# Helical minibinder contacts on a DUF3969 family protein from *Paenibacillus*

Target, DUF3969 family protein (the sequence may be one domain of it): MESKVMFKIILESVNGEQLDQVFEEGNVKYLQQNEDKFEMLGELSTCSYDVYSSKDMDMLILELVRLKEMPLDSNEIKHIEEIISLADKCKNIENIRLIITPF

Starting binder, 79 residues: DAEWERFRPRLRIFVRNFRAAYPDVPADASDAELRARFRGPYEKMLRSLARAGRAESEQLDFLSSEAGREVMLRLYRAQ

Both the structures and the changes in binding described here were computed with a structure prediction model; nothing was measured in the lab.

## Helix 2 opposite Cys47 and Phe103

After A20I + M45P, the binder was predicted to show a large loss in affinity relative to the starting design. Met45, on binder helix 2, had rested against target Cys47 and Phe103, while Ala20 on helix 1 had no lasting contact with the target. With both mutations in place, the model no longer settled on a reliable binding arrangement. Proline tends to disrupt helices, which may have contributed, but the pair was not separated. The starting design remained the working design.

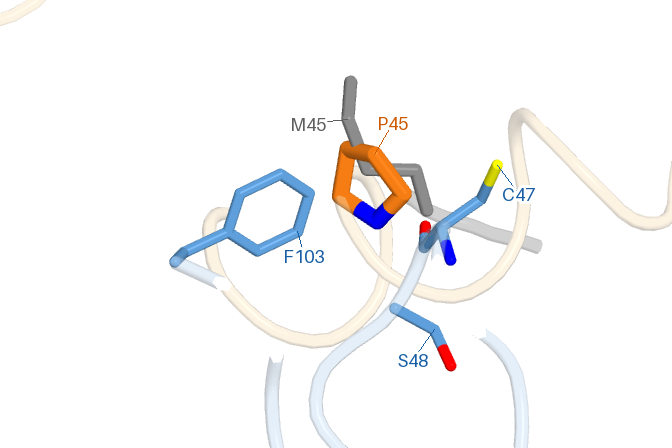
Close-up of M45P laid onto the earlier design's pose, with the old side chain in gray, the new one in orange and target residues Cys47, Ser48 and Phe103 in blue. In every panel, a dashed line is a polar contact in that particular model; some don't hold up in repeat predictions, and the text doesn't count them.

M45L within the binding region was predicted to favor binding to the target, a plain improvement over the working design. Leucine kept the nonpolar contact with target Phe103 but gave up the one methionine had made with Cys47. Leucine is nonpolar and suits an aromatic neighbor, so the Phe103 contact was probably the more important one to keep. The mutation was carried forward.

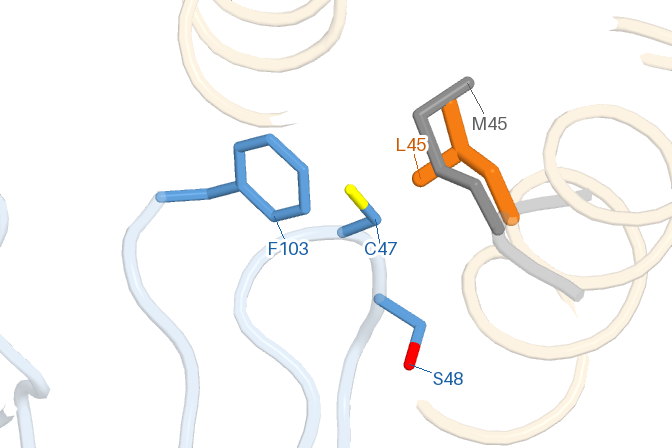
Close-up of M45L with target residues Cys47, Ser48 and Phe103.

## Around Tyr49

Now, when it comes to R10L, predicted binding to the target got much worse. Arg10, on binder helix 1, had hydrogen-bonded to target Tyr49 and lain against Phe103. Leucine cannot form that side-chain hydrogen bond, and the mutant gave no dependable pose. Loss of the polar link is a plausible reason. The working design kept Arg10.

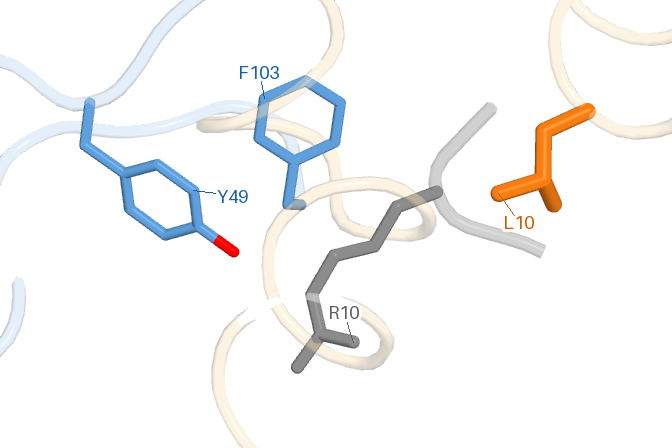
Close-up of R10L laid onto the earlier design's pose, with target residues Tyr49 and Phe103.

After S48G + S64A, the binder was predicted to show a plain gain in affinity over the working design. Binder Ser48, on helix 2, had touched target Tyr49 and hydrogen-bonded to its backbone; Gly48 made only faint contact with target Ser48, Tyr49 and Val51. Residue 64, on helix 3, had no stable target contact before or after. Meanwhile, binder Lys44 gained a side-chain hydrogen bond to the backbone of target Glu43, contact with Ser45, and a hydrogen bond from its own backbone to target Ser48. The smaller glycine may have allowed a closer fit there, though the two mutations were not tested apart. Both entered the working design.

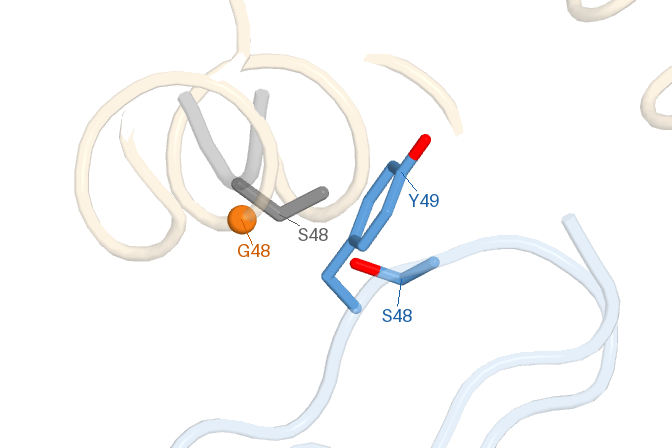
Close-up of S48G with target residues Ser48 and Tyr49.

F38L was predicted to favor binding to the target, again by a plain margin. Residue 38 sits on binder helix 2 and had no stable target contact as either phenylalanine or leucine. The visible change was elsewhere: binder Phe14, on helix 1, now also lay against target Phe103. The smaller side chain may have altered packing inside the binder, but the contacts do not show how. Leu38 was retained.

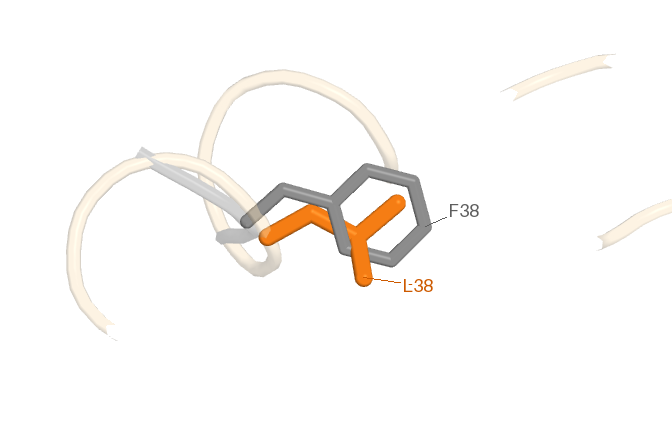
Close-up of F38L, with no target residue close enough to be drawn.

## Asn17 beside Val5 and Thr46

Now, when it comes to N17S + F18W, predicted binding got much worse. Asn17, on binder helix 1, had rested against target Val5 and Thr46 and hydrogen-bonded to the backbone of Thr46. Its neighbor Phe18 had only grazed Cys47. The mutant had no trustworthy placement on the target. Serine is polar but shorter than asparagine and may not have reached the same partners; the larger Trp18 could also have contributed. Neither mutation was kept.

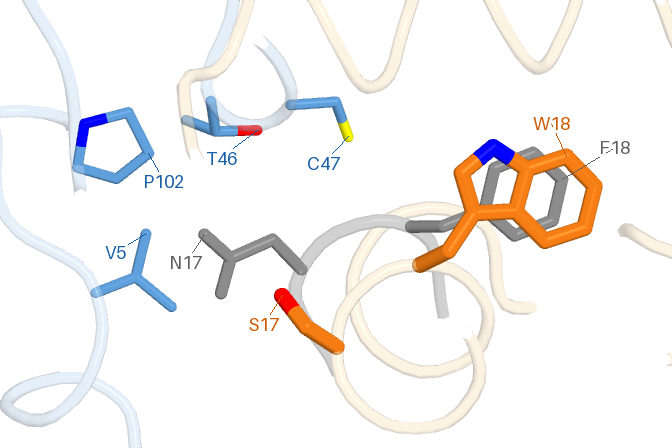
Close-up of N17S and F18W laid onto the earlier design's pose, with target residues Val5, Thr46, Cys47 and Pro102.

After R10N + N17T, the binder was predicted to show a large loss in affinity relative to the working design. Two polar contacts were at stake: Arg10 with target Tyr49, and Asn17 with the backbone of Thr46. The model found no convincing pose for the double mutant. Both replacements are polar but smaller than the originals, so reach may have been the problem, at one site or both. The working design was unchanged.

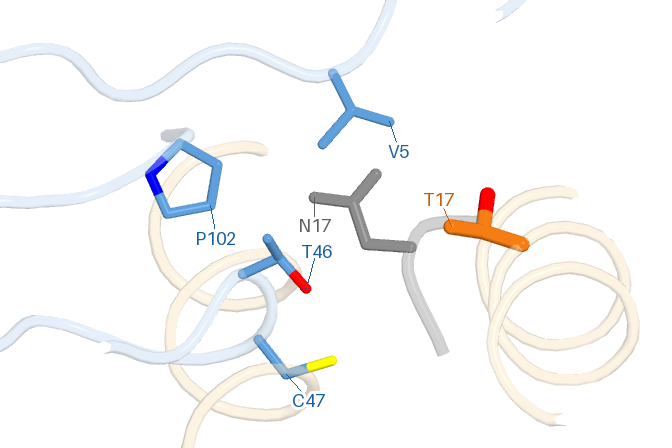
Close-up of N17T laid onto the earlier design's pose, with target residues Val5, Thr46, Cys47 and Pro102.

N17K + R54A was predicted to disfavor binding strongly. Arg54, in a binder loop, had formed a salt bridge with target Glu12 and lain against Tyr49, although it also sat near the like-charged Arg97. Alanine removes that charge, while lysine places a longer, charged chain at the Asn17 site. Either change could have been harmful, and the mutant's binding arrangement was unresolved. Asn17 and Arg54 both stayed.

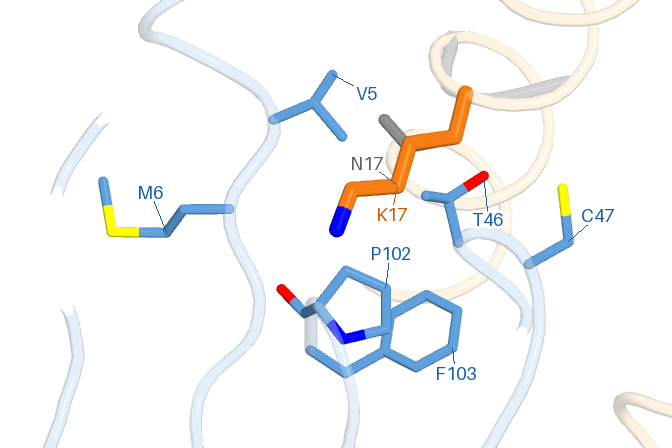
Close-up of N17K laid onto the earlier design's pose, with target residues Val5, Met6, Thr46, Cys47, Pro102 and Phe103.

Now, when it comes to N17Q + L49V, predicted binding again got much worse. Glutamine has the same amide group as asparagine on a longer chain. Leu49, on binder helix 2, had made nonpolar contact with target Tyr49, and valine offers a smaller surface for it. The complex could not be placed with confidence, so the loss cannot be assigned to either mutation. The working design carried on without them.

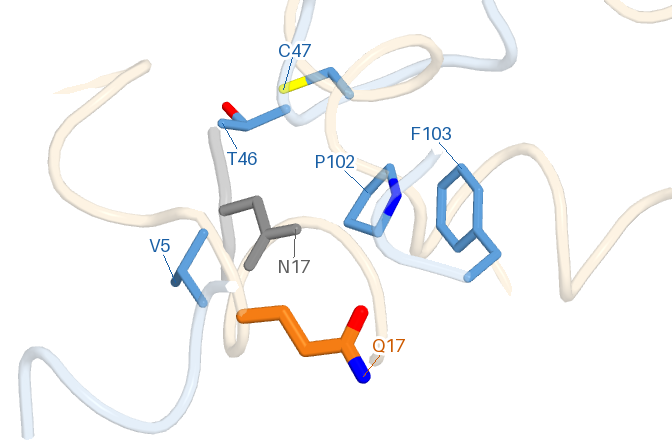
Close-up of N17Q laid onto the earlier design's pose, with target residues Val5, Thr46, Cys47, Pro102 and Phe103.

## The Phe103 surface and the Arg54 loop

After I13T, the binder was predicted to show a large loss in affinity relative to the working design. Ile13, on binder helix 1, had rested against target Phe103; Thr13 made no lasting contact, and the whole pose shifted. Arg10 lost its contact with Phe103, and Asn17 lost its contact with Thr46. Threonine is more polar than isoleucine and probably suited the aromatic Phe103 less well. Ile13 was kept.

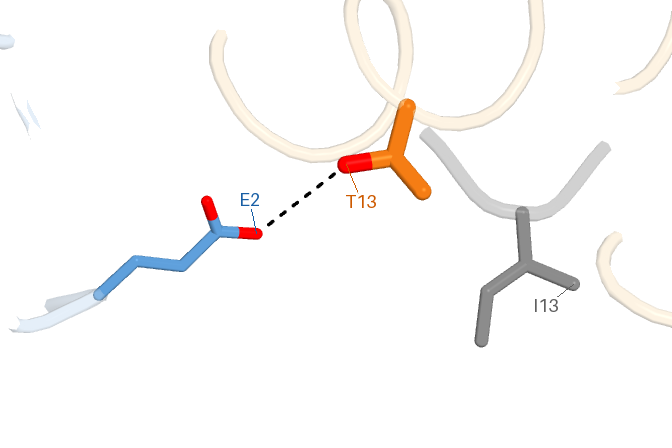
Close-up of I13T with the old binder laid onto the new pose, showing target residue Glu2.

F14L + R54Y was predicted to disfavor binding by a large margin. Phe14 had contacted target Cys47 and Phe103, and Arg54 had paired with Glu12. Leucine lacks the aromatic ring and tyrosine lacks the positive charge, so each mutation removed a feature that may have mattered. No clear binding pose emerged, and the two effects could not be separated. The working design stood.

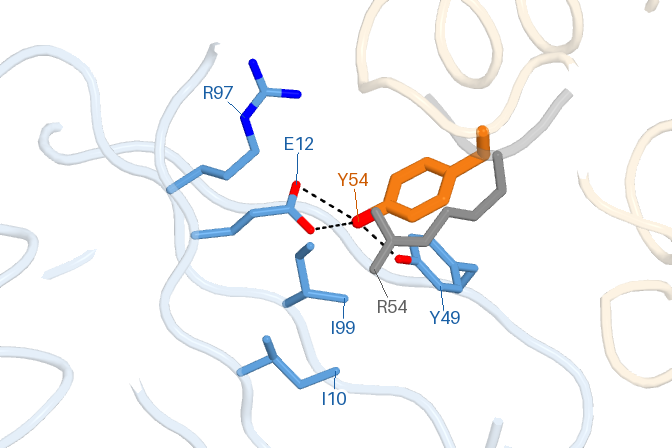
Close-up of R54Y with target residues Ile10, Glu12, Tyr49, Arg97 and Ile99.

Now, when it comes to L45I, predicted binding got much worse. By this stage Leu45 touched both Tyr49 and Phe103 of the target. Isoleucine is equally nonpolar and has the same number of atoms, yet the mutant gave no reliable pose. The difference in side-chain shape is the likeliest cause, since polarity and size hardly changed. Leu45 remained.

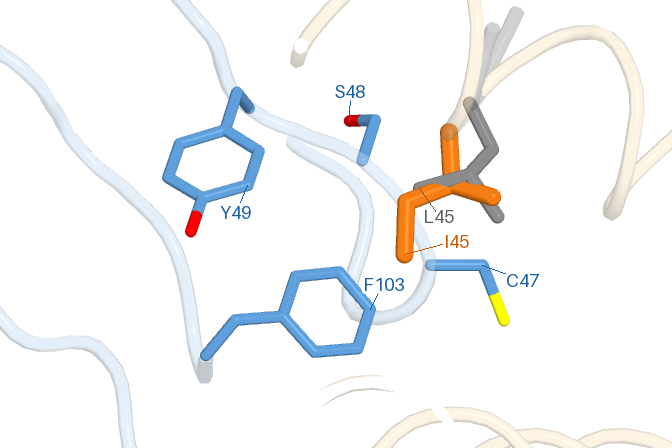
Close-up of L45I with target residues Cys47, Ser48, Tyr49 and Phe103.

After R10A + R16E, the binder was predicted to show a plain loss in affinity relative to the working design. Ala10 only brushed target Phe103, and the hydrogen bond to Tyr49 was gone. Alanine's small side chain probably left much of that contact unfilled. Residue 16, also on helix 1, had no stable target contact before or after, but its charge reversal could still have played a part. Neither mutation was adopted.

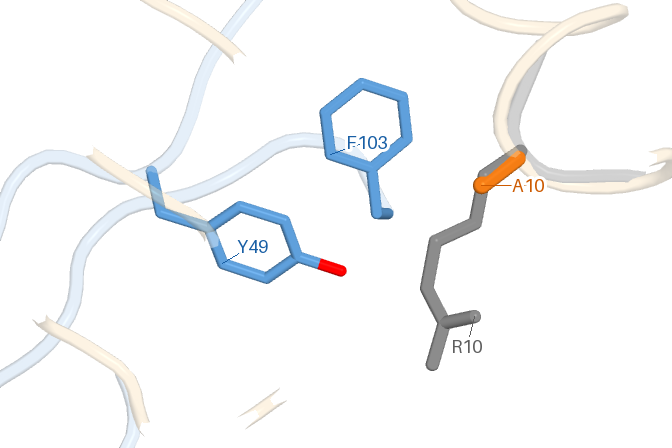
Close-up of R10A with target residues Tyr49 and Phe103.

## Both helices and their flanks

N17Y within the binding region was predicted to disfavor binding strongly. This mutation was tested alone, so the loss belongs to position 17. Tyrosine is much bulkier than asparagine and probably did not fit beside target Val5 and Thr46. The model offered no firm pose, and Asn17 stayed in the working design.

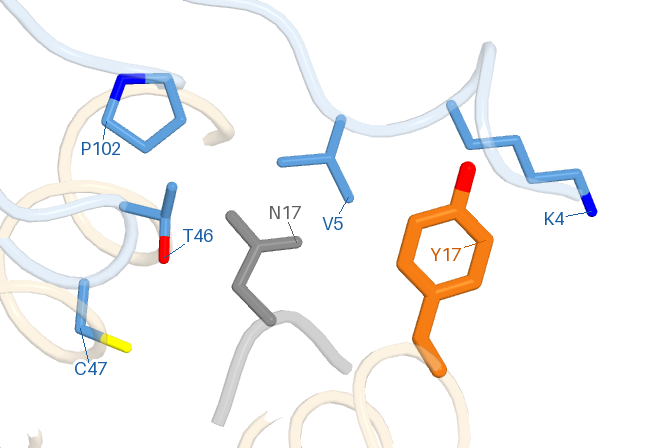
Close-up of N17Y laid onto the earlier design's pose, with target residues Lys4, Val5, Thr46, Cys47 and Pro102.

Now, when it comes to L49F, predicted binding got much worse. Leu49 had lain against target Tyr49. Phenylalanine might seem a natural partner for another aromatic ring, but the mutant's pose was uncertain. Its greater bulk may have been too much for the space available. Leu49 was retained.

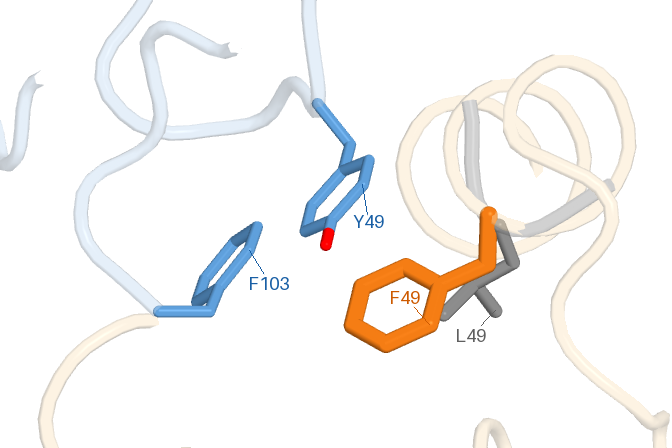
Close-up of L49F with target residues Tyr49 and Phe103.

After F14L + F18Y, the binder was predicted to show a large loss in affinity relative to the working design. Leu14 kept its contact with target Phe103 but lost the one with Cys47, while residue 18 still only skimmed Cys47. The smaller, non-aromatic Leu14 may therefore explain much of the loss, although Tyr18 cannot be excluded. Both phenylalanines stayed.

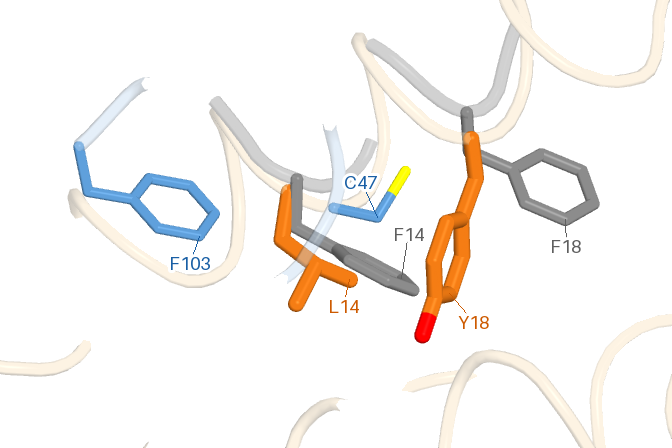
Close-up of F14L and F18Y with target residues Cys47 and Phe103.

R16Q was predicted to disfavor binding, and the effect was large. Arg16 had no stable contact with the target, and the mutant had no well-defined pose. The mutation removes a positive charge, but the contacts do not explain why that should matter so much. Arg16 was left in place.

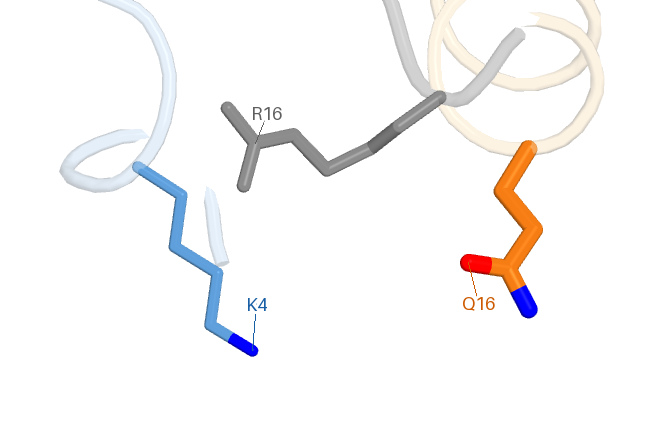
Close-up of R16Q laid onto the earlier design's pose, with target residue Lys4.

Now, when it comes to W4A + R10L, predicted binding got plainly better. Leu10 lost the hydrogen bond to target Tyr49 but rested against both Tyr49 and Phe103. Residue 4, at the start of helix 1, had no stable target contact before or after. Nonpolar contact may have compensated for the lost hydrogen bond. R10L alone had failed in an earlier background, so W4A, the intervening mutations, or both may have mattered. The pair was carried forward.

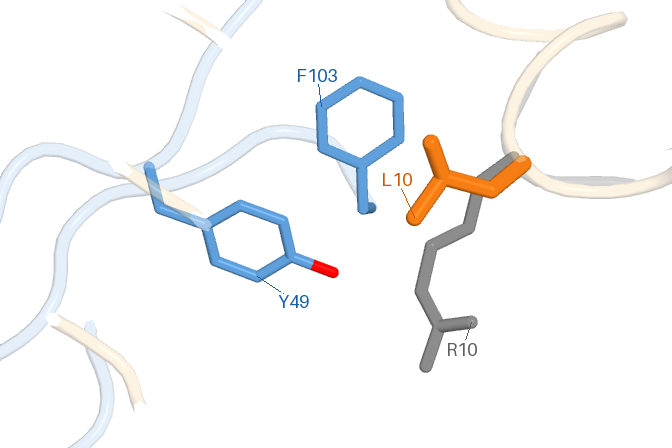
Close-up of R10L with target residues Tyr49 and Phe103.

This last mutant was the overall best, with predicted binding far better than that of the starting design.

Final binder: DAEAERFRPLLRIFVRNFRAAYPDVPADASDAELRARLRGPYEKLLRGLARAGRAESEQLDFLASEAGREVMLRLYRAQ

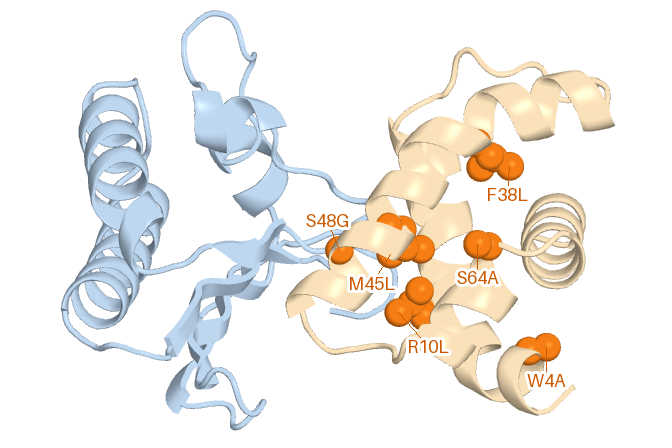
The whole final complex, with the target in pale blue, the binder in pale orange and the side chains that differ from the start as orange spheres.

## What this target wants from a binder

The predictions favor a nonpolar surface on two binder helices, set against target Tyr49 and Phe103. Leucine was the best residue tried at position 45, and isoleucine there was strongly disfavored. Leu49 and Ile13 also deserve to be kept: phenylalanine at 49 and threonine at 13 each failed alone. Phe14 appears valuable for its contacts with Cys47 and Phe103, though leucine there was tested only alongside other mutations.

Asparagine is the safest choice at position 17, beside Val5 and Thr46. Serine, threonine, lysine, glutamine and tyrosine all came with large predicted losses, but only tyrosine was tested alone. Position 10 depends on its surroundings: leucine worked with Ala4 in the later background, but not by itself earlier.

Polar contacts frame this surface. In the final model, Lys44 formed a salt bridge with target Asp50 and Arg54 formed one with Glu12. Keeping both positive charges is reasonable, although Lys44 was never varied and Arg54 never varied alone. Glycine at position 48 is also favored, with the caveat that it arrived together with S64A.

Residues away from the target should not be treated as free to change. F38L helped and R16Q hurt, though neither position had a stable target contact.